# An antibody Fv against a Rhizobium Rid family hydrolase

The surface this antibody covers on its target, a Rid family hydrolase from Rhizobium, is made of helices and neighbouring loops. It mixes acidic and basic side chains with hydrophobic patches. The heavy chain lies mainly over the helices, while the light chain reaches the loops beside them.

Target sequence: MDDIIRRNPAGAPIGPGVFKAWGFSQSVSWMGMTHYAGIAPLSGDNPEEIVCIGAGSMRLQITHVLETLDYCLAADGLDRRRLLSWTIYVTSARAFFDASSTLVAWVGHSTPAATLIEVSGLAHPDQMIEITAVAAHAKKKIL

Starting Fv: VH: EVQLQESGAELMKPGASVKISCKATGYTFTIFVLEWIKQRPGHSLEWIGEIYLDYGLAYYNEKVKGKVTFTADASSNTAYMQLSSLTSEDSAVYYCARLLLGEGYWGQGTTLTVSS VL: DIELTQSPATLSVTPGDSVSLSCRASQSIGSYLHWYQQKSHESPRLLIKYANKLESGIPSRFSGSGSGTDFTLSINSVETEDFGVYFCQQVYGDPWTFGGGTKLDIK

The predicted pose of the binder on its target:
């Protein structure tokens, strides 16, 4: 029986008061895989202090989400090459595709299995994008 | 603590090119995006664009019309800005900064003077 | 681009006075505005984030207010170290833009 490991990385844009108040962990690992809770262009230590980074721009929100995802992966000893899949939630598919060159360049050759979903809204009213992701760990230790 | 160190002042002639550097120290693996800011004497601050250090992905303010080119060396956490076809309008202090996450880390600025 | 208009351009005050600096946006930007202080020959220093959130290490005599298009930076009981130029920055739109600045002269 493998342990379930839950992590909230120190110094992330979302602080521990938010994880506690909303009842989630940034990453959860089990059986050689890590699941990332939705990465949003949000910052704040407590729910009442949450702000949306790049509120008027899909491009800025994409940049922030990707930088935050990189940080979260690194905190787990991973990088973008370990991404297996992601689901991209947007409030406008048109705005996303108009700004998606940043994301395509970020992915490079490490292309995850992807789904894009247009939704009527996200957790913050100014939020335009959120990404959930799954990453693979290295093989089990041989020794 | 994060520090941004820019290259020294430059005195250039019209039509030349110049390359300004910005080296991040104090926290190397969390500096993914750096901003470039221009300040002409007697004018406000102007955002020129940004670079994602790991892949050299750059995004430019439309107003710079091919005036600038951003590059990066991720292994040394150094970003570069090259300005081409210099005119007196390019005389300014150029800052690199870490701003995207509501941060306030600024380089000391590089003064560029373009004169005949 | 979103324009930010700061007023007054210059403000001369005696230490101990309280002052208010204005920044007006050309369109609504919610609360997505930062305030900076820039002293002569120095880089900008972040004072206030998101209209009203005081940056760590900044004296409590600084405060910010406003939303939408009209924003105010207030300094209660100005000190001699407060002279310099104050800029607002909008962080709503792309590209980010800055106001023209208000110069605070200490007499």
């Amino acid at each position: 029986m493998d342990d379930i490991i839950r992590r909230n990385p120190a110094g992330a844009p979302i602080g521990p008061g938010v994880f506690k108040a909303w009842g989630f962990s940034q990453s959860v690992s089990w059986m050689g895989m890590t699941h990332y809770a939705g990465i949003a262009p949000l910052s704040g230590d407590n729910p009442e202090e949450i702000v949306c980074i790049g509120a008027g721009s899909m491009r800025l929100q994409i940049t922030h989400v990707l930088e935050t995802l990189d940080y979260c992966l690194a905190a787990d000893g991973l990088d973008r090459r370990r991404l297996l899949s992601w689901t991209i939630y947007v409030t406008s598919a048109r705005a996303f595709f108009d700004a998606s060159s940043t994301l395509v360049a970020w992915v490079g050759h490490s292309t995850p299995a992807a789904t894009l979903i247009e939704v009527s809204g996200l957790a913050h009213p100014d939020q335009m994008i959120e990404i959930t992701a799954v990453a693979a760990h290295a093989k089990k230790k041989i020794l | 603590e994060v520090q941004l160190q820019e290259s020294g002042a430059e005195l250039m002639k019209p039509g030349a090119s110049v390359k300004i550097s910005c080296k991040a120290t104090g926290y190397t693996f969390t500096i993914f995006v750096l901003e470039w800011i221009k300040q002409r004497p007697g004018h406000s601050l102007e955002w020129i664009g940004e670079i994602y250090l790991d892949y050299g992905l750059a995004y430019y303010n439309e107003k710079v019309k091919g005036k600038v080119t951003f590059t990066a060396d991720a292994s040394s956490n150094t970003a570069y800005m090259q300005l081409s076809s210099l005119t007196s309008e390019d005389s300014a202090v150029y800052y690199c900064a870490r701003l995207l996450l509501g941060e306030g880390y600024w380089g000391q600025g590089t003064t560029l003077t373009v004169s005949s | 681009d979103i324009e930010l208009t700061q007023s007054p351009a210059t403000l001369s005050v005696t230490p101990g006075d309280s002052v208010s600096l204005s920044c007006r946006a050309s369109q609504s930007i919610g609360s997505y505005l930062h305030w900076y202080q820039q002293k002569s020959h120095e880089s900008p220093r972040l004072l206030i984030k998101y209209a009203n959130k005081l940056e760590s290490g900044i004296p409590s005599r600084f405060s910010g207010s406003g939303s939408g298009t009209d924003f105010t930076l207030s300094i209660n009981s100005v000190e001699t170290e407060d002279f310099g130029v104050y800029f607002c920055q909008q962080v709503y739109g792309d590209p980010w833009t800055f106001g023209g600045g208000t110069k605070l002269d200490i007499k």

All structures and binding outcomes here are computed predictions, not laboratory measurements. Residues are numbered sequentially along each chain, not by an antibody scheme. Each mutant is made from the running best and compared with it.

## The helical face and the loops that cover it

The first mutant combines heavy-chain Asp54 to Asn, in CDR-H2, with light-chain Gly93 to Ala, in CDR-L3. Asp54 forms a salt bridge with target Arg80 but also lies near the like charge of target Asp70. Gly93 only grazes target Leu60.

The pair is predicted to weaken binding greatly and is dropped. The mutant cannot be placed reliably on the target, so there are no new contacts to interpret. Losing the salt bridge may matter, as may restricting a flexible glycine, but the two effects cannot be separated.

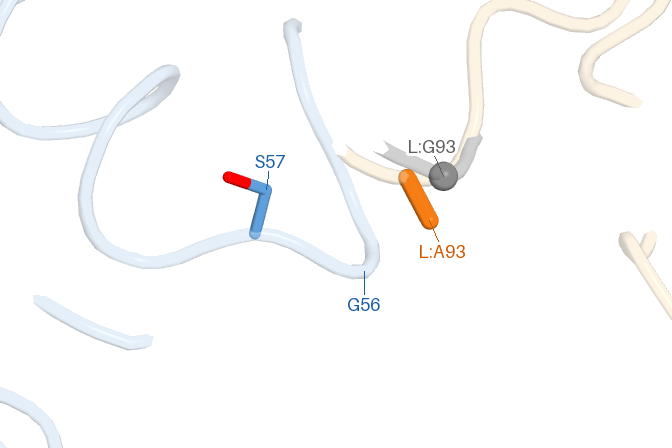
Light-chain Gly93 to Ala near target Gly56 and Ser57, with the old side chain in gray, the new one in orange and target residues in blue. These views use one predicted model apiece and draw its polar contacts as dashes; the text counts only contacts that most of the models share.

Heavy-chain Leu100 to Tyr changes a CDR-H3 residue that rests against target Ile53 and Thr63. This mutant is a better predicted binder and becomes the running best.

The tyrosine lies against target Leu60, Thr63 and His64 and forms a hydrogen bond with Glu67. It probably suits this mixed surface because it offers both a broad ring for packing and a hydroxyl for the carboxylate. Other contacts adjust: heavy-chain Thr30 gains a hydrogen bond to target Asp70, while heavy-chain Val33 loses its backbone bond to target Glu67.

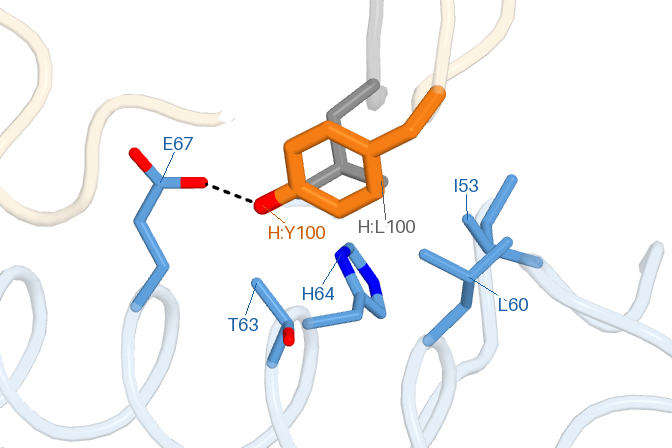
Heavy-chain Leu100 to Tyr among target Ile53, Leu60, Thr63, His64 and Glu67.

The next mutant pairs heavy-chain Asp54 to Glu with heavy-chain Leu101 to Arg. In the running best, Asp54 no longer has a lasting contact with the target, and Leu101, in CDR-H3, touches target His64. The combination is predicted to strengthen binding, and both mutations are carried forward.

The Fv settles into a different position, with Arg101 contacting target Pro13, Ser43, Ile53 and His64 and forming a salt bridge with Glu67. Glu54 finds no consistent partner. Arginine, a long side chain with a positive tip, is the likelier contributor, although this pair alone cannot establish that.

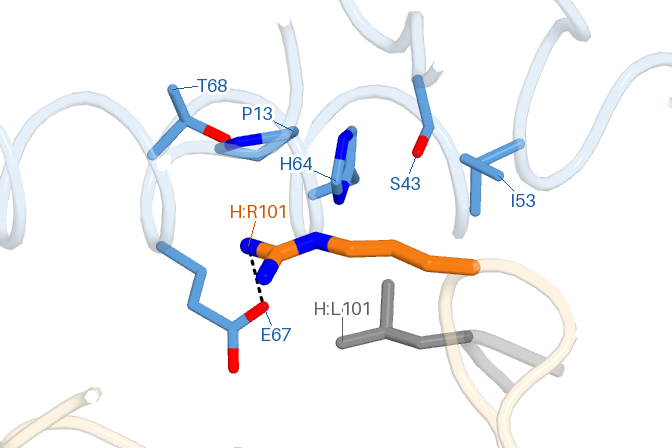
Heavy-chain Leu101 to Arg with target Pro13, Ser43, Ile53, His64 and Glu67.

Heavy-chain Phe29 to Glu, in CDR-H1, comes together with heavy-chain Arg101 to Met. Phe29 leans on target Tyr71, and Arg101 makes the contacts just described. The mutant is a poorer predicted binder, so the running best stands.

Met101 retains target Ile53 and His64 but cannot form the salt bridge. The Fv moves, and Glu29 ends up against target Glu67. Removing a positive charge and adding a negative one could each be costly near this acidic residue.

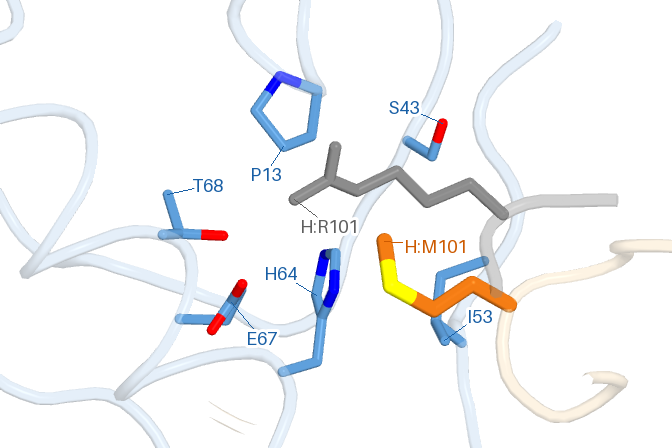
Heavy-chain Arg101 to Met with target Pro13, Ser43, Ile53, His64 and Glu67.

## CDR-H1, CDR-L2 and their neighbours

Two CDR-H1 mutations follow, heavy-chain Thr28 to Ser and Ile31 to Val. Thr28 just brushes target Tyr71, while Ile31 sits against target Asp70. Together they are predicted to be neutral, and neither is kept. Ser28 has no persistent contact and Val31 still reaches Asp70, suggesting that the carbon trimmed from each side chain contributes little here.

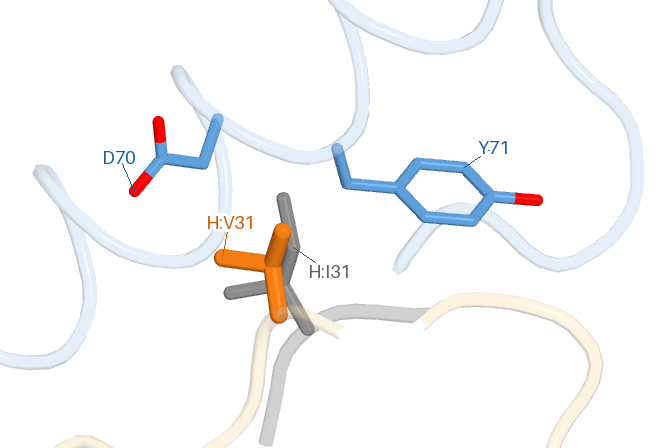
Heavy-chain Ile31 to Val beside target Asp70 and Tyr71.

Light-chain Tyr50 to Phe removes the hydroxyl from a CDR-L2 ring that contacts target Val51. Predicted binding is about the same, and the tyrosine stays. Phenylalanine makes the same contact, so the ring appears to be the useful part.

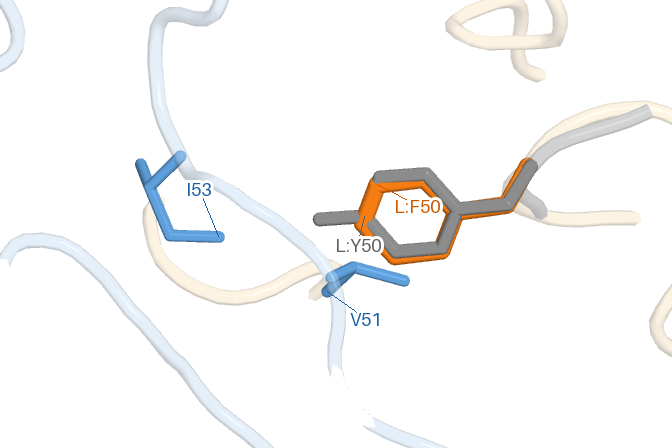
Light-chain Tyr50 to Phe beside target Val51 and Ile53.

## Along the target helix from Arg59 to Asp70

Heavy-chain Glu50 to Pro replaces a CDR-H2 residue that forms a salt bridge with target Arg59. The mutation is predicted to be deleterious and is discarded.

Pro50 does not engage the target, and the Fv repositions, with heavy-chain Ile31 leaving target Asp70 for Pro13 and Tyr71. The lost charge pair is a plausible cause. Proline also constrains the backbone and lacks an amide hydrogen, so it may disturb the local structure.

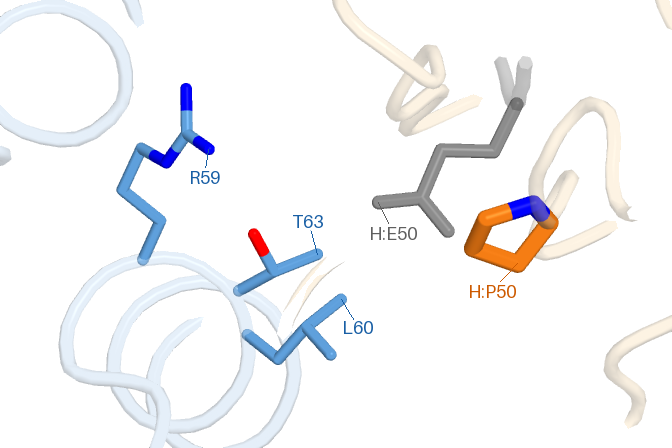
Heavy-chain Glu50 to Pro near target Arg59, Leu60 and Thr63.

Heavy-chain Ile31 to Glu returns to the CDR-H1 side chain lying against target Asp70. This mutant is a far poorer predicted binder and is not kept. No dependable bound arrangement emerges, so any explanation rests on the earlier geometry. Repulsion between two carboxylates would fit, as would the tolerance for uncharged valine at this position.

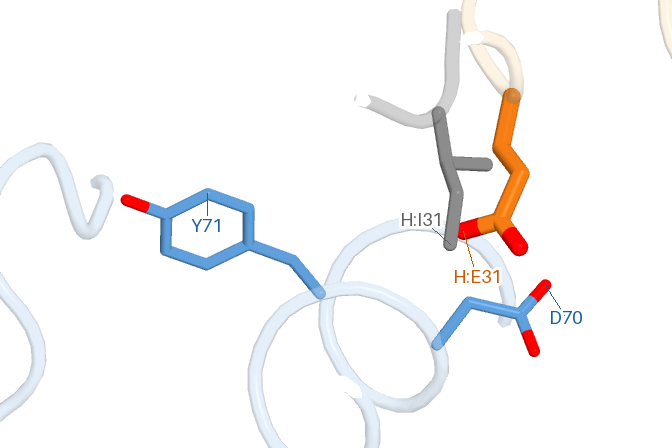
Heavy-chain Ile31 to Glu beside target Asp70 and Tyr71.

Heavy-chain Arg101 to Leu restores the starting residue while leaving heavy-chain Glu54 in place. The arginine touches target Pro13, Ser43, Ile53 and His64 and pairs with Glu67. The reversal is predicted to weaken binding sharply, and Arg101 remains.

Leucine reaches only target His64, and the Fv changes position. This single mutation isolates the value of arginine in the running best. Together with the methionine mutant, it suggests that hydrophobic contact alone cannot replace a long, positively charged side chain beside target Glu67.

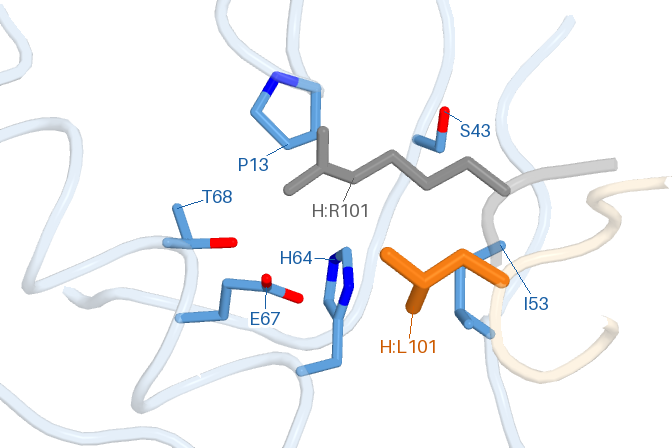
Heavy-chain Arg101 to Leu with target Pro13, Ser43, Ile53, His64 and Glu67.

Heavy-chain Thr30 to Ser and Val33 to Leu are made together in CDR-H1. At this stage Thr30 has no regular partner on the target, and Val33 forms a hydrogen bond through its backbone to target Glu67. The pair is predicted to be beneficial, and the running best takes on both mutations.

Ser30 now touches target Asp70 and forms a hydrogen bond with it, whereas Leu33 only skims target Arg59 and Leu60. As the Fv resettles, heavy-chain Ile31 moves from target Asp70 onto Thr63, Leu66 and Glu67, and heavy-chain Phe29 leaves target Tyr71. The gain may come from a better seating of the whole loop. Threonine makes the same Asp70 bond in some earlier mutants, and neither mutation can be credited alone.

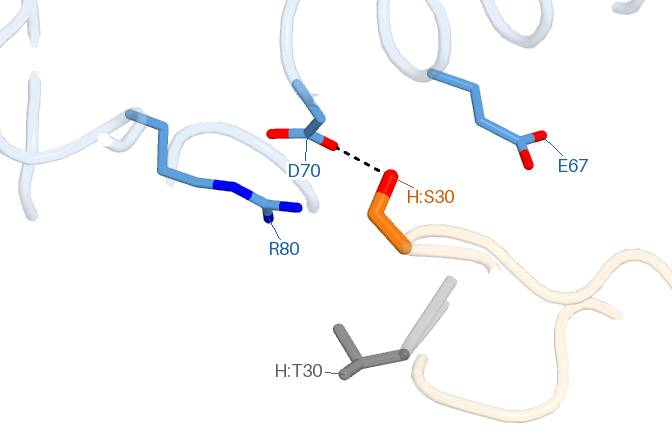
Heavy-chain Thr30 to Ser near target Glu67, Asp70 and Arg80, with the old binder laid onto the new pose.

## Aromatic side chains and the light-chain edge

Heavy-chain Phe29 to Tyr is combined with heavy-chain Tyr55 to Phe. Phe29 now has only a glancing contact with target Glu67. Tyr55, in CDR-H2, forms a hydrogen bond with target Arg80 and rests on Ala105 and Trp106.

Predicted binding hardly changes, and the running best is retained. Tyr29 remains marginal, while Phe55 keeps the packing without the hydrogen bond. Neither hydroxyl seems important, though opposing effects could cancel in a double mutant.

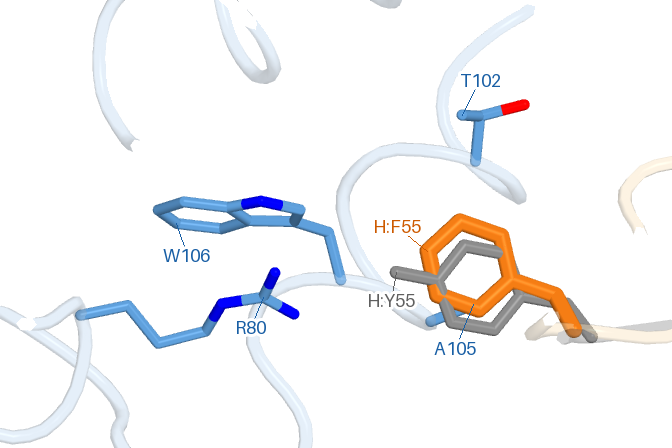
Heavy-chain Tyr55 to Phe with target Arg80, Thr102, Ala105 and Trp106.

Another mutant carries heavy-chain Tyr59 to Arg and light-chain Tyr50 to Arg. The heavy-chain tyrosine, in CDR-H2, lies against target Arg59, and the light-chain one covers target Val51 and Ile53. These mutations are predicted to be strongly deleterious as a pair, and both are dropped.

Heavy-chain Arg59 still touches target Arg59, bringing two positive charges together. Light-chain Arg50 keeps target Val51 but loses Ile53. Repulsion, poorer hydrophobic cover or both could be responsible, and a new salt bridge from light-chain Lys53 to target Glu49 evidently does not compensate.

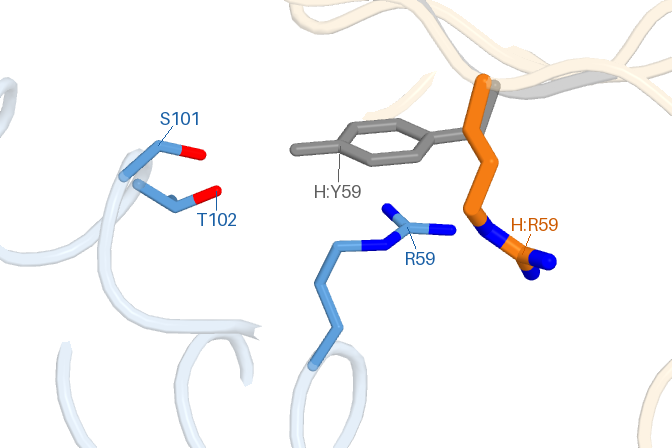
Heavy-chain Tyr59 to Arg near target Arg59, Ser101 and Thr102.

Light-chain Tyr32 to His alters a CDR-L1 residue that contacts target Cys52, Ala55 and Asp126, with a hydrogen bond to the aspartate. The mutant is a comparable predicted binder and is not adopted. Histidine covers less surface but preserves the Ala55 contact and the hydrogen bond, which may be enough at this site.

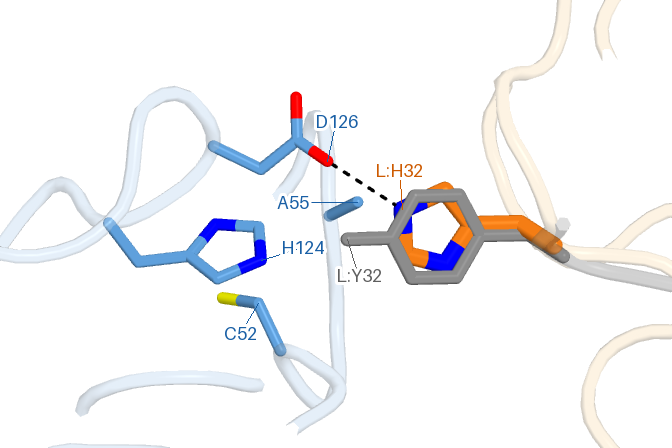
Light-chain Tyr32 to His with target Cys52, Ala55, His124 and Asp126.

Heavy-chain Tyr55 to Phe is next made alone, at the ring that lies on target Ala105 and Trp106 and bonds to Arg80. It is predicted to be neutral, so Tyr55 stays. The ring contacts survive, and heavy-chain Tyr52 gains a hydrogen bond to target Thr102. The bond to Arg80 therefore looks dispensable, or at least easily offset.

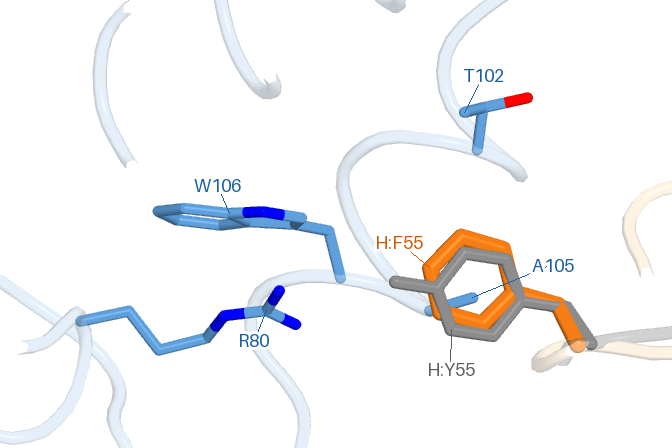
Heavy-chain Tyr55 to Phe beside target Arg80, Ala105 and Trp106.

Heavy-chain Tyr55 to Phe is then joined by light-chain Lys53 to Arg, in CDR-L2. Tyr55 has the same partners as before, and Lys53 touches target Val51 and forms a hydrogen bond with the backbone of target Glu49.

There is no clear change in predicted binding, and neither mutation is carried forward. Phe55 again keeps its packing, and Arg53 reproduces both lysine contacts, as is reasonable for another long hydrogen-bond donor.

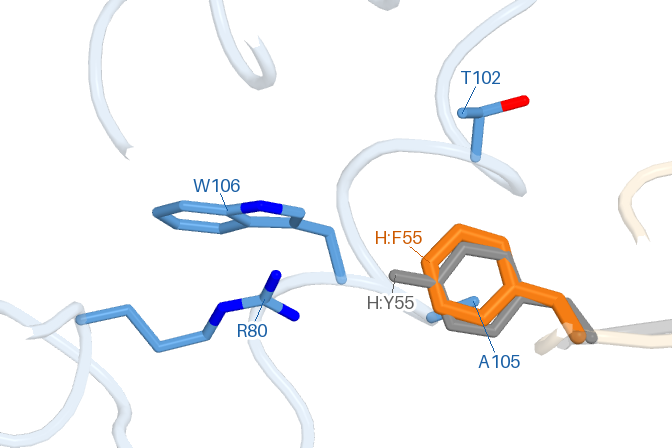
Heavy-chain Tyr55 to Phe among target Arg80, Thr102, Ala105 and Trp106.

A related mutant combines heavy-chain Tyr55 to Phe with light-chain Lys53 to Gln. Again the tyrosine starts against target Arg80, Ala105 and Trp106, and the lysine against target Glu49 and Val51.

This pair is also predicted to be neutral, leaving the running best unchanged. Phe55 holds its ring contacts, while Gln53 keeps the backbone hydrogen bond but loses Val51. A positive charge appears unnecessary at this light-chain position.

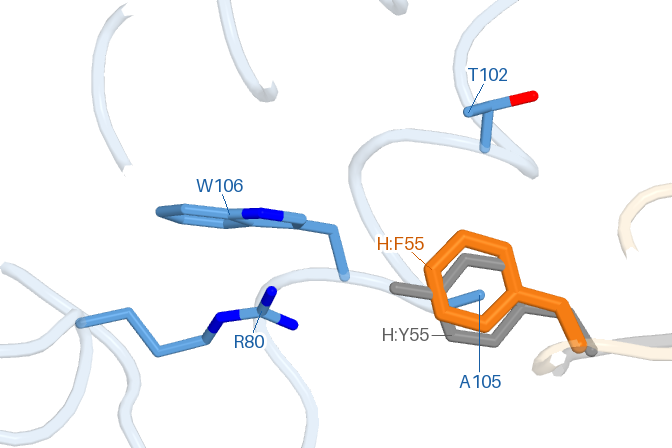
Heavy-chain Tyr55 to Phe near target Arg80, Thr102, Ala105 and Trp106.

## The interface as a whole

The overall best design is a far better predicted binder than the starting Fv, and its interface is modelled with confidence. It carries five heavy-chain mutations: Thr30 to Ser, Val33 to Leu, Asp54 to Glu, Leu100 to Tyr and Leu101 to Arg. The light chain is unchanged.

Final Fv: VH: EVQLQESGAELMKPGASVKISCKATGYTFSIFLLEWIKQRPGHSLEWIGEIYLEYGLAYYNEKVKGKVTFTADASSNTAYMQLSSLTSEDSAVYYCARLYRGEGYWGQGTTLTVSS VL: DIELTQSPATLSVTPGDSVSLSCRASQSIGSYLHWYQQKSHESPRLLIKYANKLESGIPSRFSGSGSGTDFTLSINSVETEDFGVYFCQQVYGDPWTFGGGTKLDIK

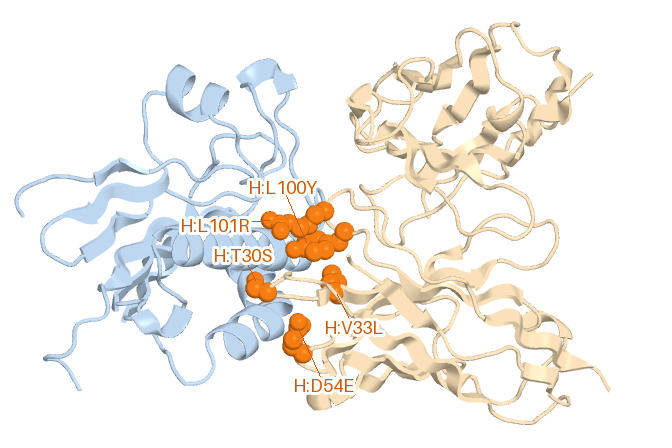
The whole final complex, with the target in pale blue, the binder in pale orange and the side chains that differ from the start as orange spheres.

The predictions favor a binder organized around target Glu67 and its helix. Heavy-chain Arg98 and Arg101 form salt bridges with that glutamate, while heavy-chain Tyr100 adds a hydrogen bond and covers target Ile53, Leu60, Thr63 and His64. Tyrosine at 100 and arginine at 101 have the clearest support, each from a single mutation.

Around this centre, the favored heavy chain has a small hydroxyl side chain at 30 for target Asp70, tested only alongside Leu33, and a hydrophobic side chain at 31. Heavy-chain Glu50, Tyr52 and Tyr59 meet target Arg59. Heavy-chain 55 and light-chain 32 and 50 accept the alternative aromatic rings tried, and light-chain 53 accepts other hydrogen-bond donors, all without predicted gain.

The predictions argue against a purely hydrophobic residue at heavy-chain 101, proline at heavy-chain 50, and acidic CDR-H1 side chains near target Glu67 and Asp70. They also disfavor the paired replacement of tyrosines with arginines opposite target Arg59 and the hydrophobic patch at Val51 and Ile53.